# Minibinder design against a CinA C-terminal domain-containing protein

The target was a CinA C-terminal domain-containing protein from a Planctomycetaceae bacterium.

Target sequence: MSLSQQAEIVARMLRETNTRVVFAESCTAGLASATLATQPGISEFHCGGVNVYRNATKSAYLDIAPETLKQFGAVSSQVTEAMALSVLEKTPEANIAGAITGFLGPGDEASQDGQYFLSFAQHPGELQKRNLVRVKTWACQCRLQGRIQRQQEVAEQVLVTLANTLSRPRDAD

Starting binder sequence: MKRLAEPEIFIFDDLPGFPGKRVEIEIDLAEKDGKLLIIITTRIYEKKTGKAVFESSDTFYININ

A model of the two together, with the target as the first chain:
């Protein structure tokens, strides 16, 4: 499945569910957001996002505590979750936020090479209400080698995971 | 974030359809910024190698005043 095909699926599902999405991207550097933006009519559902490639940018734009970055590292479930929560809170019209961090490599430590984390934060039930937030986070591993191939793989997985999140009706819980 | 209780951890080995796998489910209760957090973490390991093959968490931030 290609990025373009996955973006088409997500765009259709956002429209069908009347859902507005915002992104906080690190290693994908805006590729997930940009790929979705290729779809006709997407401006009603695409709230944009931020590219927070460095720790300082994560702190400056998304208020990620420097202590959290030091304790867990930028590529962690904790930082990725905090990015999704922050960008959701900063984007009042959004129903769902997606965040992504990862080591695209090549890196010195084989156990971390290709590791990435996805988070989706959303307001289940009533739209725009802030009394309940659900955040789901995945620890993942790239299947492909090569930095460019991995960046595309990870951006695709962001869109795949978004589609899966949008397809979950309440009765399927 | 402040933990409110010791985590509960459930371990399932070799579930039907998933031989050679260990499934761990961890439930944490915590407080952050006046909200109750219910954190459910699922980890799946390949028993032969000890390698983690899946990890996800599902966190509910609940404002109970």
């Amino acid at each position: 499945m290609s990025l373009s095909q996955q973006a088409e699926i997500v765009a259709r599902m956002l429209r069908e569910t009347n859902t507005r999405v915002v992104f906080a991207e690190s290693c994908t550097a805006g590729l997930a957001s940009a790929t979705l933006a290729t779809q006709p009519g997407i401006s009603e559902f695409h709230c944009g996002g931020v590219n927070v490639y460095r720790n300082a940018t994560k702190s400056a734009y998304l208020d990620i505590a420097p202590e959290t970055l030091k304790q867990f590292g930028a590529v962690s479930s904790q930082v990725t979750e905090a990015m999704a929560l922050s960008v959701l809170e900063k984007t009042p019209e959004a129903n769902i936020a997606g965040a992504i961090t990862g080591f695209l490599g090549p890196g010195d430590e084989a156990s971390q090479d290709g590791q990435y984390f996805l988070s989706f934060a959303q307001h289940p039930g009533e739209l725009q209400k802030r009394n309940l937030v659900r955040v789901k986070t995945w620890a993942c591993q790239c299947r492909l080698q090569g930095r460019i191939q991995r960046q595309q793989e990870v951006a695709e997985q962001v869109l795949v995971t978004l589609a899966n999140t949008l397809s979950r009706p309440r009765d399927a819980d | 974030m402040k933990r409110l209780a010791e985590p509960e951890i459930f371990i399932f080995d070799d579930l039907p359809g998933f031989p050679g796998k260990r499934v761990e489910i961890e439930i944490d209760l915590a407080e952050k910024d006046g909200k109750l957090l219910i954190i459910i973490t699922t980890r799946i390991y390949e028993k032969k190698t000890g390698k983690a093959v899946f990890e996800s968490s599902d966190t509910f931030y609940i404002n109970i005043n």

All structures and outcomes here came from computational prediction rather than measurement, and real binding may differ.

## Step 1: E55A and S56P

With E55A and S56P, predicted binding was about unchanged from the parent, meaning the best design so far, here the starting binder. Both swaps lay in the binder's fourth strand. Glu55 had formed a backbone hydrogen bond with target Ala139, which Ala55 did not keep. Ser56 had rested against target Trp138, while Pro56 also reached Lys136 and Thr137. Elsewhere, binder Lys32 gained a salt bridge to target Glu89. The gains may have offset the lost bond, and the parent was kept.

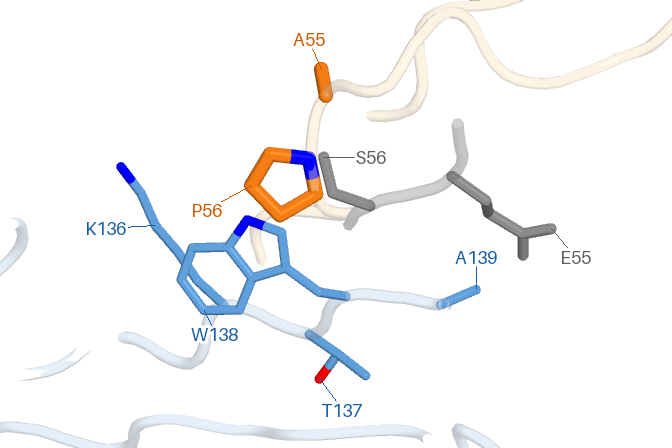
Close-up of S56P and E55A, with old side chains in gray, new ones in orange, and target Lys136, Thr137, Trp138 and Ala139 in blue. Only one of the repeated predictions is pictured each time, with dashes for its possible hydrogen bonds; the text goes by what most predictions agree on, which may be fewer bonds.

## Step 2: D58Q

D58Q probably left the binder holding the target less tightly than the parent did. Asp58, in the fourth strand, had lain against target Arg134 and Lys136 and formed a salt bridge with Arg134. The variant could not be placed on the target with confidence. Glutamine is longer and uncharged, and either difference could have spoiled the fit beside these basic residues. Asp58 stayed.

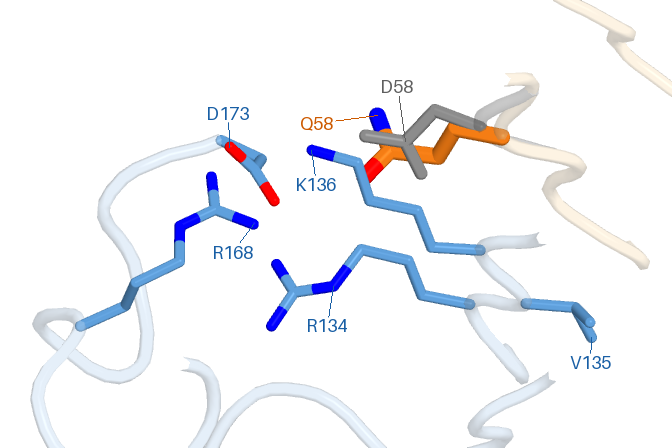
D58Q with target Arg134, Val135, Lys136, Arg168 and Asp173.

## Step 3: T59W and N63Y

Relative to the parent, T59W and N63Y made the design a poorer predicted binder. Near the end of the fourth strand, Thr59 had made a backbone hydrogen bond with target Val135, and Asn63 had both touched target Asn131 and bonded to its backbone. No reliable binding arrangement emerged for the variant. Large aromatic rings may have crowded the paired strands, but the two swaps could not be judged separately. Both were dropped.

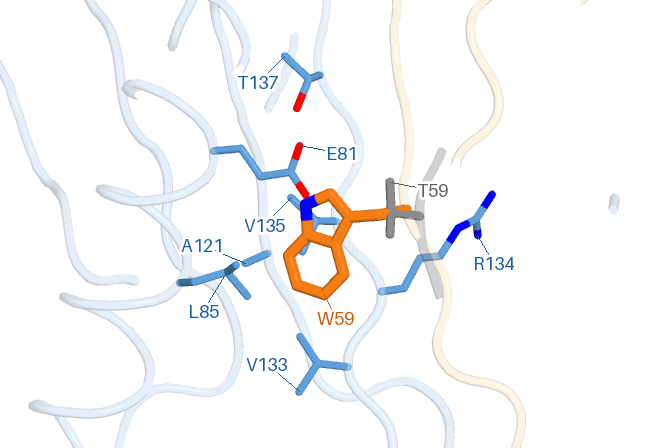
T59W, laid onto the earlier design's pose, with target residues including Glu81, Leu85, Val135 and Thr137.

## Step 4: V23T and V53I

The variant with V23T and V53I was predicted to be better able to bind the target. Position 23 sat in the binder's second strand and position 53 in its fourth, and neither touched the target consistently before or after, so the contacts did not explain the gain. Both swaps preserved the β-branching that suits strands, and they may have acted through the binder's own fold. This variant became the parent.

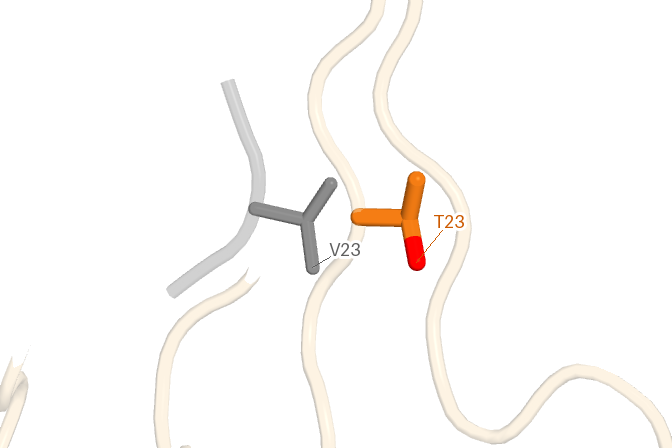
V23T, with no target residue near enough to be drawn.

## Step 5: T59R

T59R yielded a binder expected to grip the target far less firmly than the parent. Thr59 had bonded through its backbone to target Val135, whereas the arginine variant had no dependable placement. Although that bond did not involve the side chain, a compact, β-branched threonine may have helped hold the strand in shape in a way that long, flexible arginine could not. The swap was discarded.

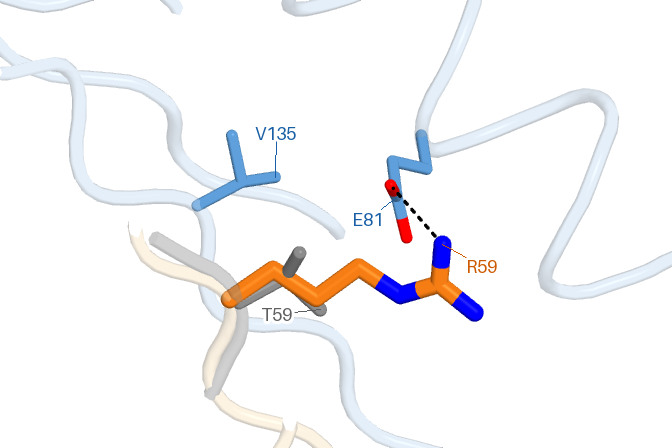
T59R with target Glu81 and Val135.

## Step 6: E55K and F60L

For E55K with F60L, computed binding stayed about level with the parent. Lys55 kept the backbone hydrogen bond that Glu55 had made with target Ala139, despite the reversed charge. Leu60 lay against target Leu132 and Arg134, as Phe60 had. A smaller hydrophobic side chain apparently could cover that patch in this setting. Neither swap was carried forward.

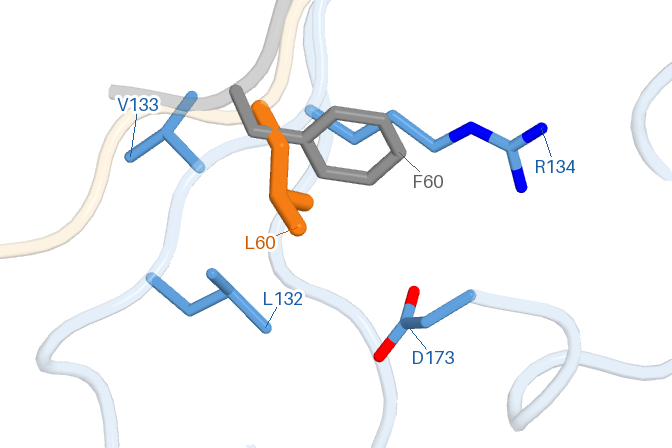
F60L with target Leu132, Val133, Arg134 and Asp173.

## Step 7: D58S, F60M and Y61F

D58S, F60M and Y61F together probably left the binder attached far less tightly. In the parent, Asp58 had met target Arg134 and Lys136, Phe60 had covered Leu132 and Arg134, and Tyr61 had packed against Leu85 and Val135 while bonding to the backbone of Val133. The variant's position on the target was uncertain. Losing the Asp58 salt bridge to Arg134 was one plausible cause, though the other swaps could have contributed. The parent stood.

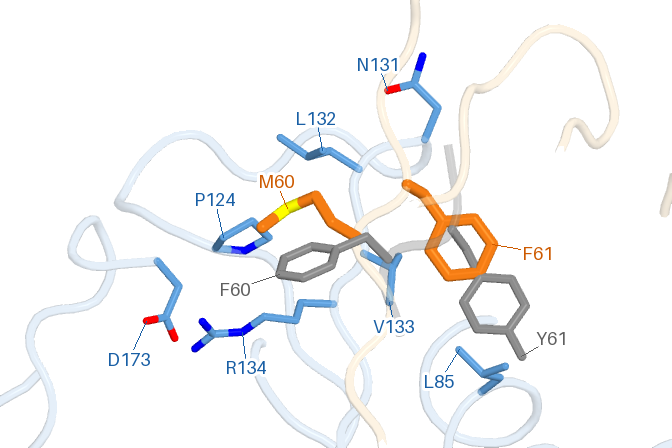
Y61F and F60M with target residues including Leu85, Leu132, Val133 and Arg134.

## Step 8: E8I, I9K and G17E

Compared with the parent, E8I, I9K and G17E made the design a better binder in the prediction. Positions 8 and 9 lay in the binder's first strand and position 17 in a loop. None had lasting contact with the target in either design, leaving the gain unexplained by contacts. An effect on the binder's fold or surface charge was possible, but no single swap could be credited. All three passed into the new parent.

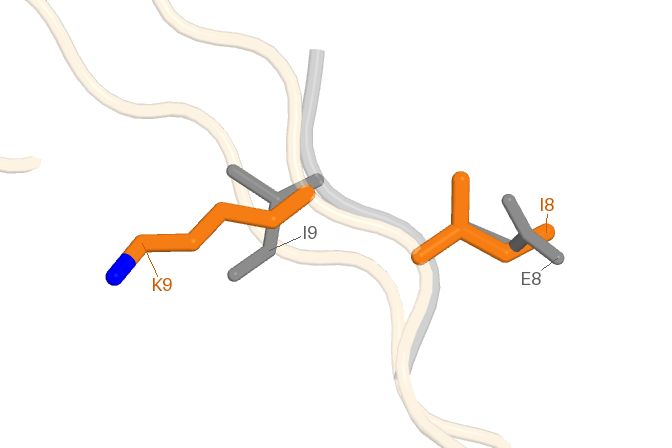
E8I and I9K, with no target residue close enough to show.

## Step 9: F54Q

The F54Q variant was expected to be less able to bind the target. Phe54, in the fourth strand, had packed against target Trp138, while Gln54 found no stable partner. A hydrogen bond to target Glu81 was also lost from binder Tyr61 and gained by binder Ser57. A flexible polar amide was probably a poor substitute for a flat, nonpolar ring. Phe54 was retained.

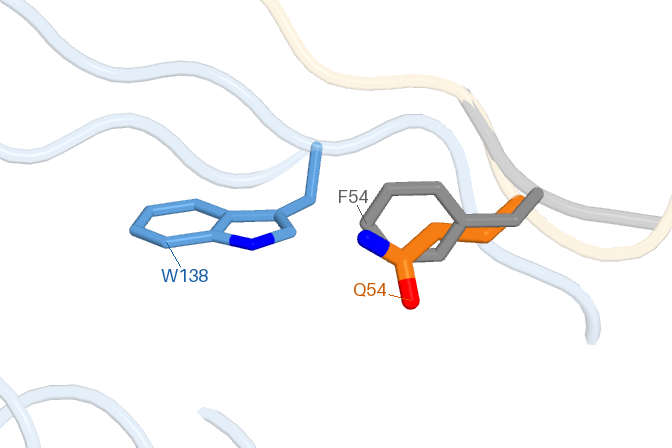
F54Q with target Trp138.

## Step 10: E55K

E55K alone yielded a binder modelled as gripping the target about as firmly as the parent. Lysine, like glutamate, made the backbone hydrogen bond with target Ala139. Together with step 6, this suggested that the position contributed mainly through its backbone and that its charge mattered little. The parent kept Glu55.

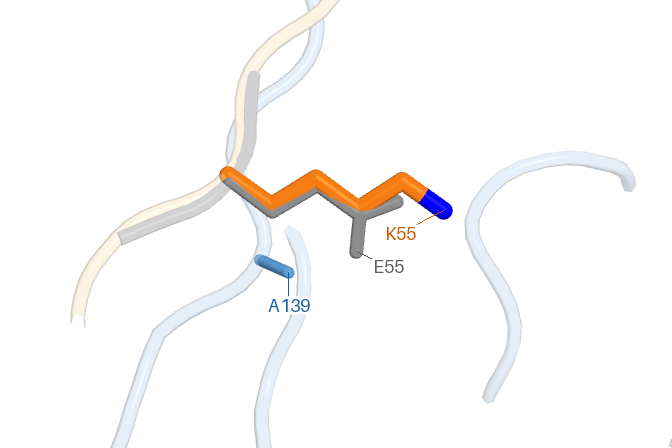
E55K with target Ala139.

## Step 11: T59S and F60L

With T59S and F60L, predicted binding deteriorated sharply. Ser59 preserved the backbone bond that Thr59 had made with target Val135. Leu60 still touched target Arg134 but lost the contact Phe60 had with Leu132. Because F60L had been tolerated in step 6, suspicion fell on serine, which lacks threonine's methyl group and favors strands less. The parent and accompanying swap differed between those steps, however, so this remained an inference. Neither swap was kept.

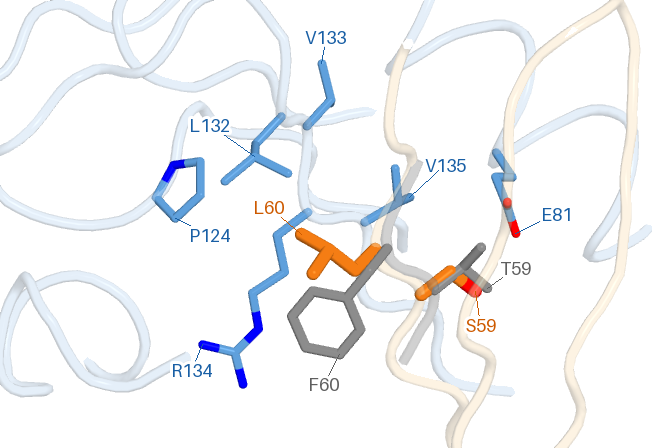
F60L and T59S with target residues including Glu81, Leu132, Arg134 and Val135.

## Step 12: T49D

T49D probably left the binder holding the target far more tightly. Position 49 lay in a binder loop, and neither threonine nor aspartate made steady contact with the target. The changes appeared elsewhere: binder Phe54 left target Trp138 and packed against Ser77, Phe117, Thr137 and Ala139. Binder Lys32 gained a salt bridge to target Glu89, although this came with binder Asp33 lying near the same negative charge.

Aspartate often stabilizes turns, so it may have reshaped the loop preceding the fourth strand and helped seat Phe54. The Lys32 bridge seemed an unlikely sole cause, having also appeared in step 1 without a net gain. The variant became the parent.

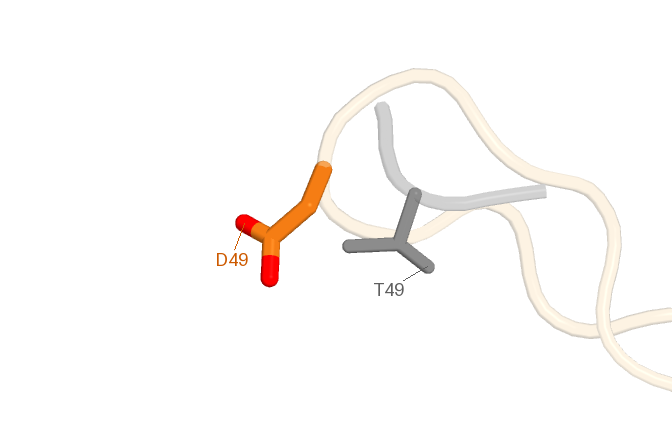
T49D, with the old binder laid onto the new pose and no target residue near enough to be drawn.

## Step 13: F54L and F60W

Relative to the parent, F54L and F60W produced a poorer predicted binder. Leu54 only grazed target Ser77 and Ala139, giving up the packing Phe54 had against Phe117 and Thr137. Trp60 kept the contacts of Phe60 with target Leu132 and Arg134 and extended to Pro124 and Asp173. That wider reach may have failed to make up for the looser fit at position 54, or may itself have been unhelpful. Both phenylalanines stayed.

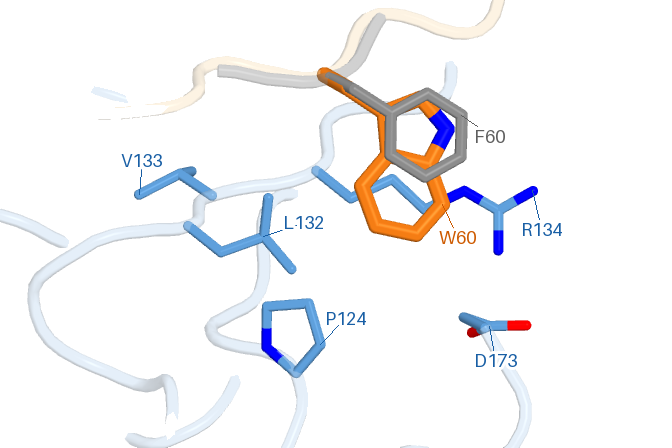
F60W with target Pro124, Leu132, Val133, Arg134 and Asp173.

## Step 14: F54R

The F54R variant was predicted to be far less able to bind the target. Where Phe54 had nestled among target Ser77, Phe117, Thr137 and Ala139, Arg54 merely brushed Ala139. Farther along the strand, binder Ile62 lost its packing against target Leu132. A charged, flexible side chain probably suited this largely nonpolar site badly and may have unsettled the rest of the strand. It was not adopted.

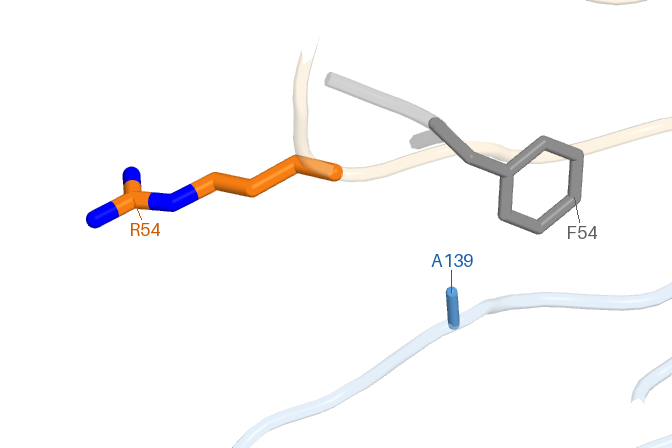
F54R with target Ala139, the old binder laid onto the new pose.

## Step 15: D58E

D58E yielded a binder expected to grip the target much less firmly. Like Asp58, Glu58 formed a salt bridge with target Arg134 and touched Lys136, and it added a bridge to Arg168. However, binder Phe54 left target Ser77 and returned to Trp138, while binder Lys32 and Asp33 moved away from target Glu89.

The extra methylene may have shifted the binder out of the arrangement reached in step 12. Taken with D58Q, this suggested that a negative charge was not enough and that aspartate's short length mattered. The parent was unchanged.

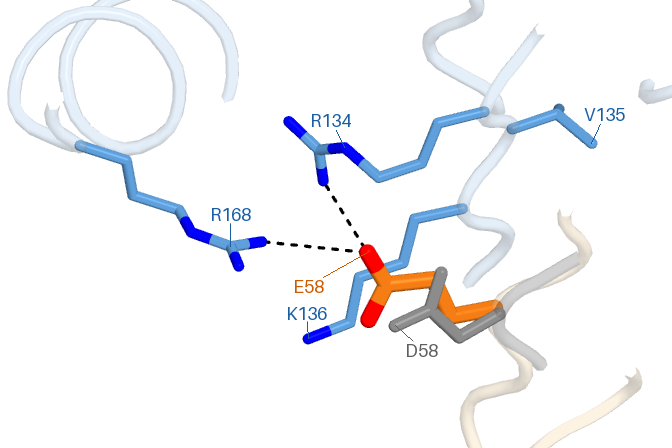
D58E with target Arg134, Val135, Lys136 and Arg168.

## Step 16: F54W, S56H and D58I

For F54W, S56H and D58I combined, computed binding fell steeply. The swaps replaced the ring seated by target Ser77 and Phe117, the small serine against Trp138, and the aspartate paired with Arg134. The resulting complex was too uncertain for new contacts to be read. Added bulk and the missing charge were both plausible causes, and none of the swaps was carried forward.

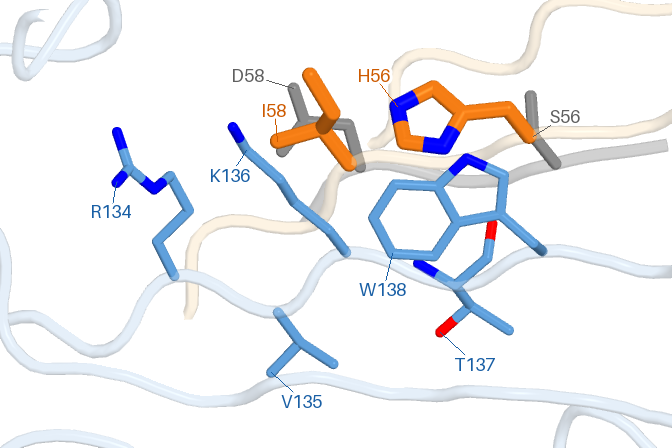
D58I and S56H with target Arg134, Val135, Lys136, Thr137 and Trp138.

## Step 17: F54Y

F54Y probably left the binder attached less tightly than the parent. Tyr54 packed against target Trp138 and hydrogen-bonded to it, instead of occupying the Phe54 site among Ser77, Phe117, Thr137 and Ala139. The salt bridge from binder Lys32 to target Glu89 disappeared, as did the close approach of binder Asp33. The added hydroxyl may have been hard to accommodate in the original site, and the new bond apparently did not compensate. Phe54 remained.

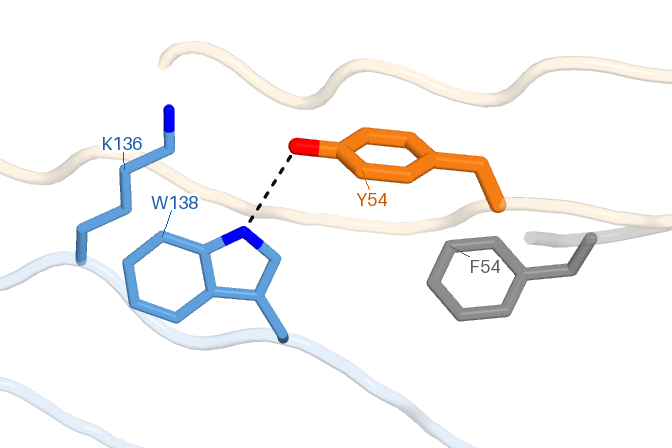
F54Y with target Lys136 and Trp138, the old binder laid onto the new pose.

## Step 18: K32N and F54L

Compared with the parent, K32N and F54L made the design a weaker binder in the prediction. Neutral Asn32, in the second strand, lost the salt bridge Lys32 had made with target Glu89, and binder Asp33 no longer lay near that residue. Leu54 again made only glancing contact with target Ser77 and Ala139. The resemblance to step 13 suggested that leucine underfilled the site, although F54L was never tested alone. Both swaps were set aside.

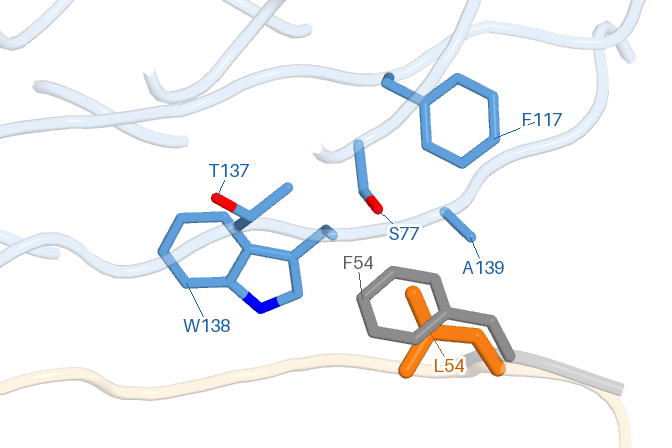
F54L with target Ser77, Phe117, Thr137, Trp138 and Ala139.

## Step 19: S56H and T59W

The variant with S56H and T59W was expected to be far less able to bind the target. His56 rested on target Trp138, as Ser56 had. Trp59 kept the backbone bond with target Val135, packed against Glu81, Leu85 and Val135, and hydrogen-bonded to Glu81. Meanwhile, binder Tyr61 lost its own packing against Leu85 and Val135. The indole seemed to have displaced a useful neighbor, though a cost from His56 could not be excluded. The parent was kept.

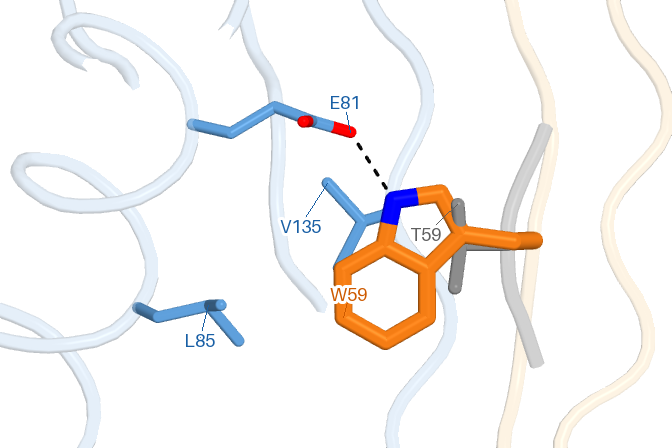
T59W with target Glu81, Leu85 and Val135.

## Final design

The best design came from step 12 and was predicted to bind far better than the starting binder, with a confidently modelled interface. It carried E8I, I9K, G17E, V23T, T49D and V53I, none of which made steady contact with the target.

Final binder sequence: MKRLAEPIKFIFDDLPEFPGKRTEIEIDLAEKDGKLLIIITTRIYEKKDGKAIFESSDTFYININ

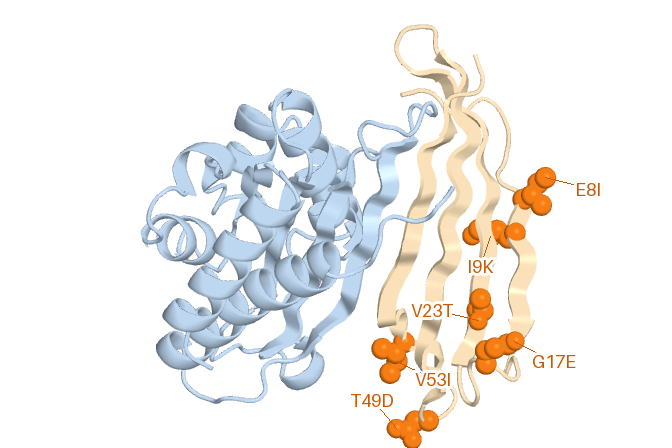
The whole final complex, with the target in pale blue, the binder in pale orange, and side chains that differ from the start as orange spheres.

## What the target wants from a binder

The predictions favored a binder strand paired along a target strand, with backbone hydrogen bonds from binder Glu55, Ser57, Thr59 and Tyr61 to target Ala139, Thr137, Val135 and Val133, respectively. Binder Ser56, Ile62 and Asn63 added packing against target Trp138, Leu132 and Asn131, and binder Lys32 paired with Glu89 on a target helix.

Three binder positions appeared especially selective. Position 54 favored phenylalanine, a flat nonpolar ring seated among target Ser77, Phe117, Thr137 and Ala139. Position 58 favored aspartate, a short acid beside target Arg134 and Lys136. Position 59 favored compact, β-branched threonine, which left room for the ring of Tyr61 against target Leu85 and Val135. Position 60 appeared to suit a hydrophobic side chain over target Leu132 and Arg134, with phenylalanine the safest choice, while position 55 accepted either charge.

The predictions argued against polar or charged replacements for Phe54, longer side chains at 58, and bulky ones at 59, even when these added a hydrogen bond or salt bridge. They favored preserving the interface side chains and adjusting the scaffold around them, most clearly with aspartate at loop position 49.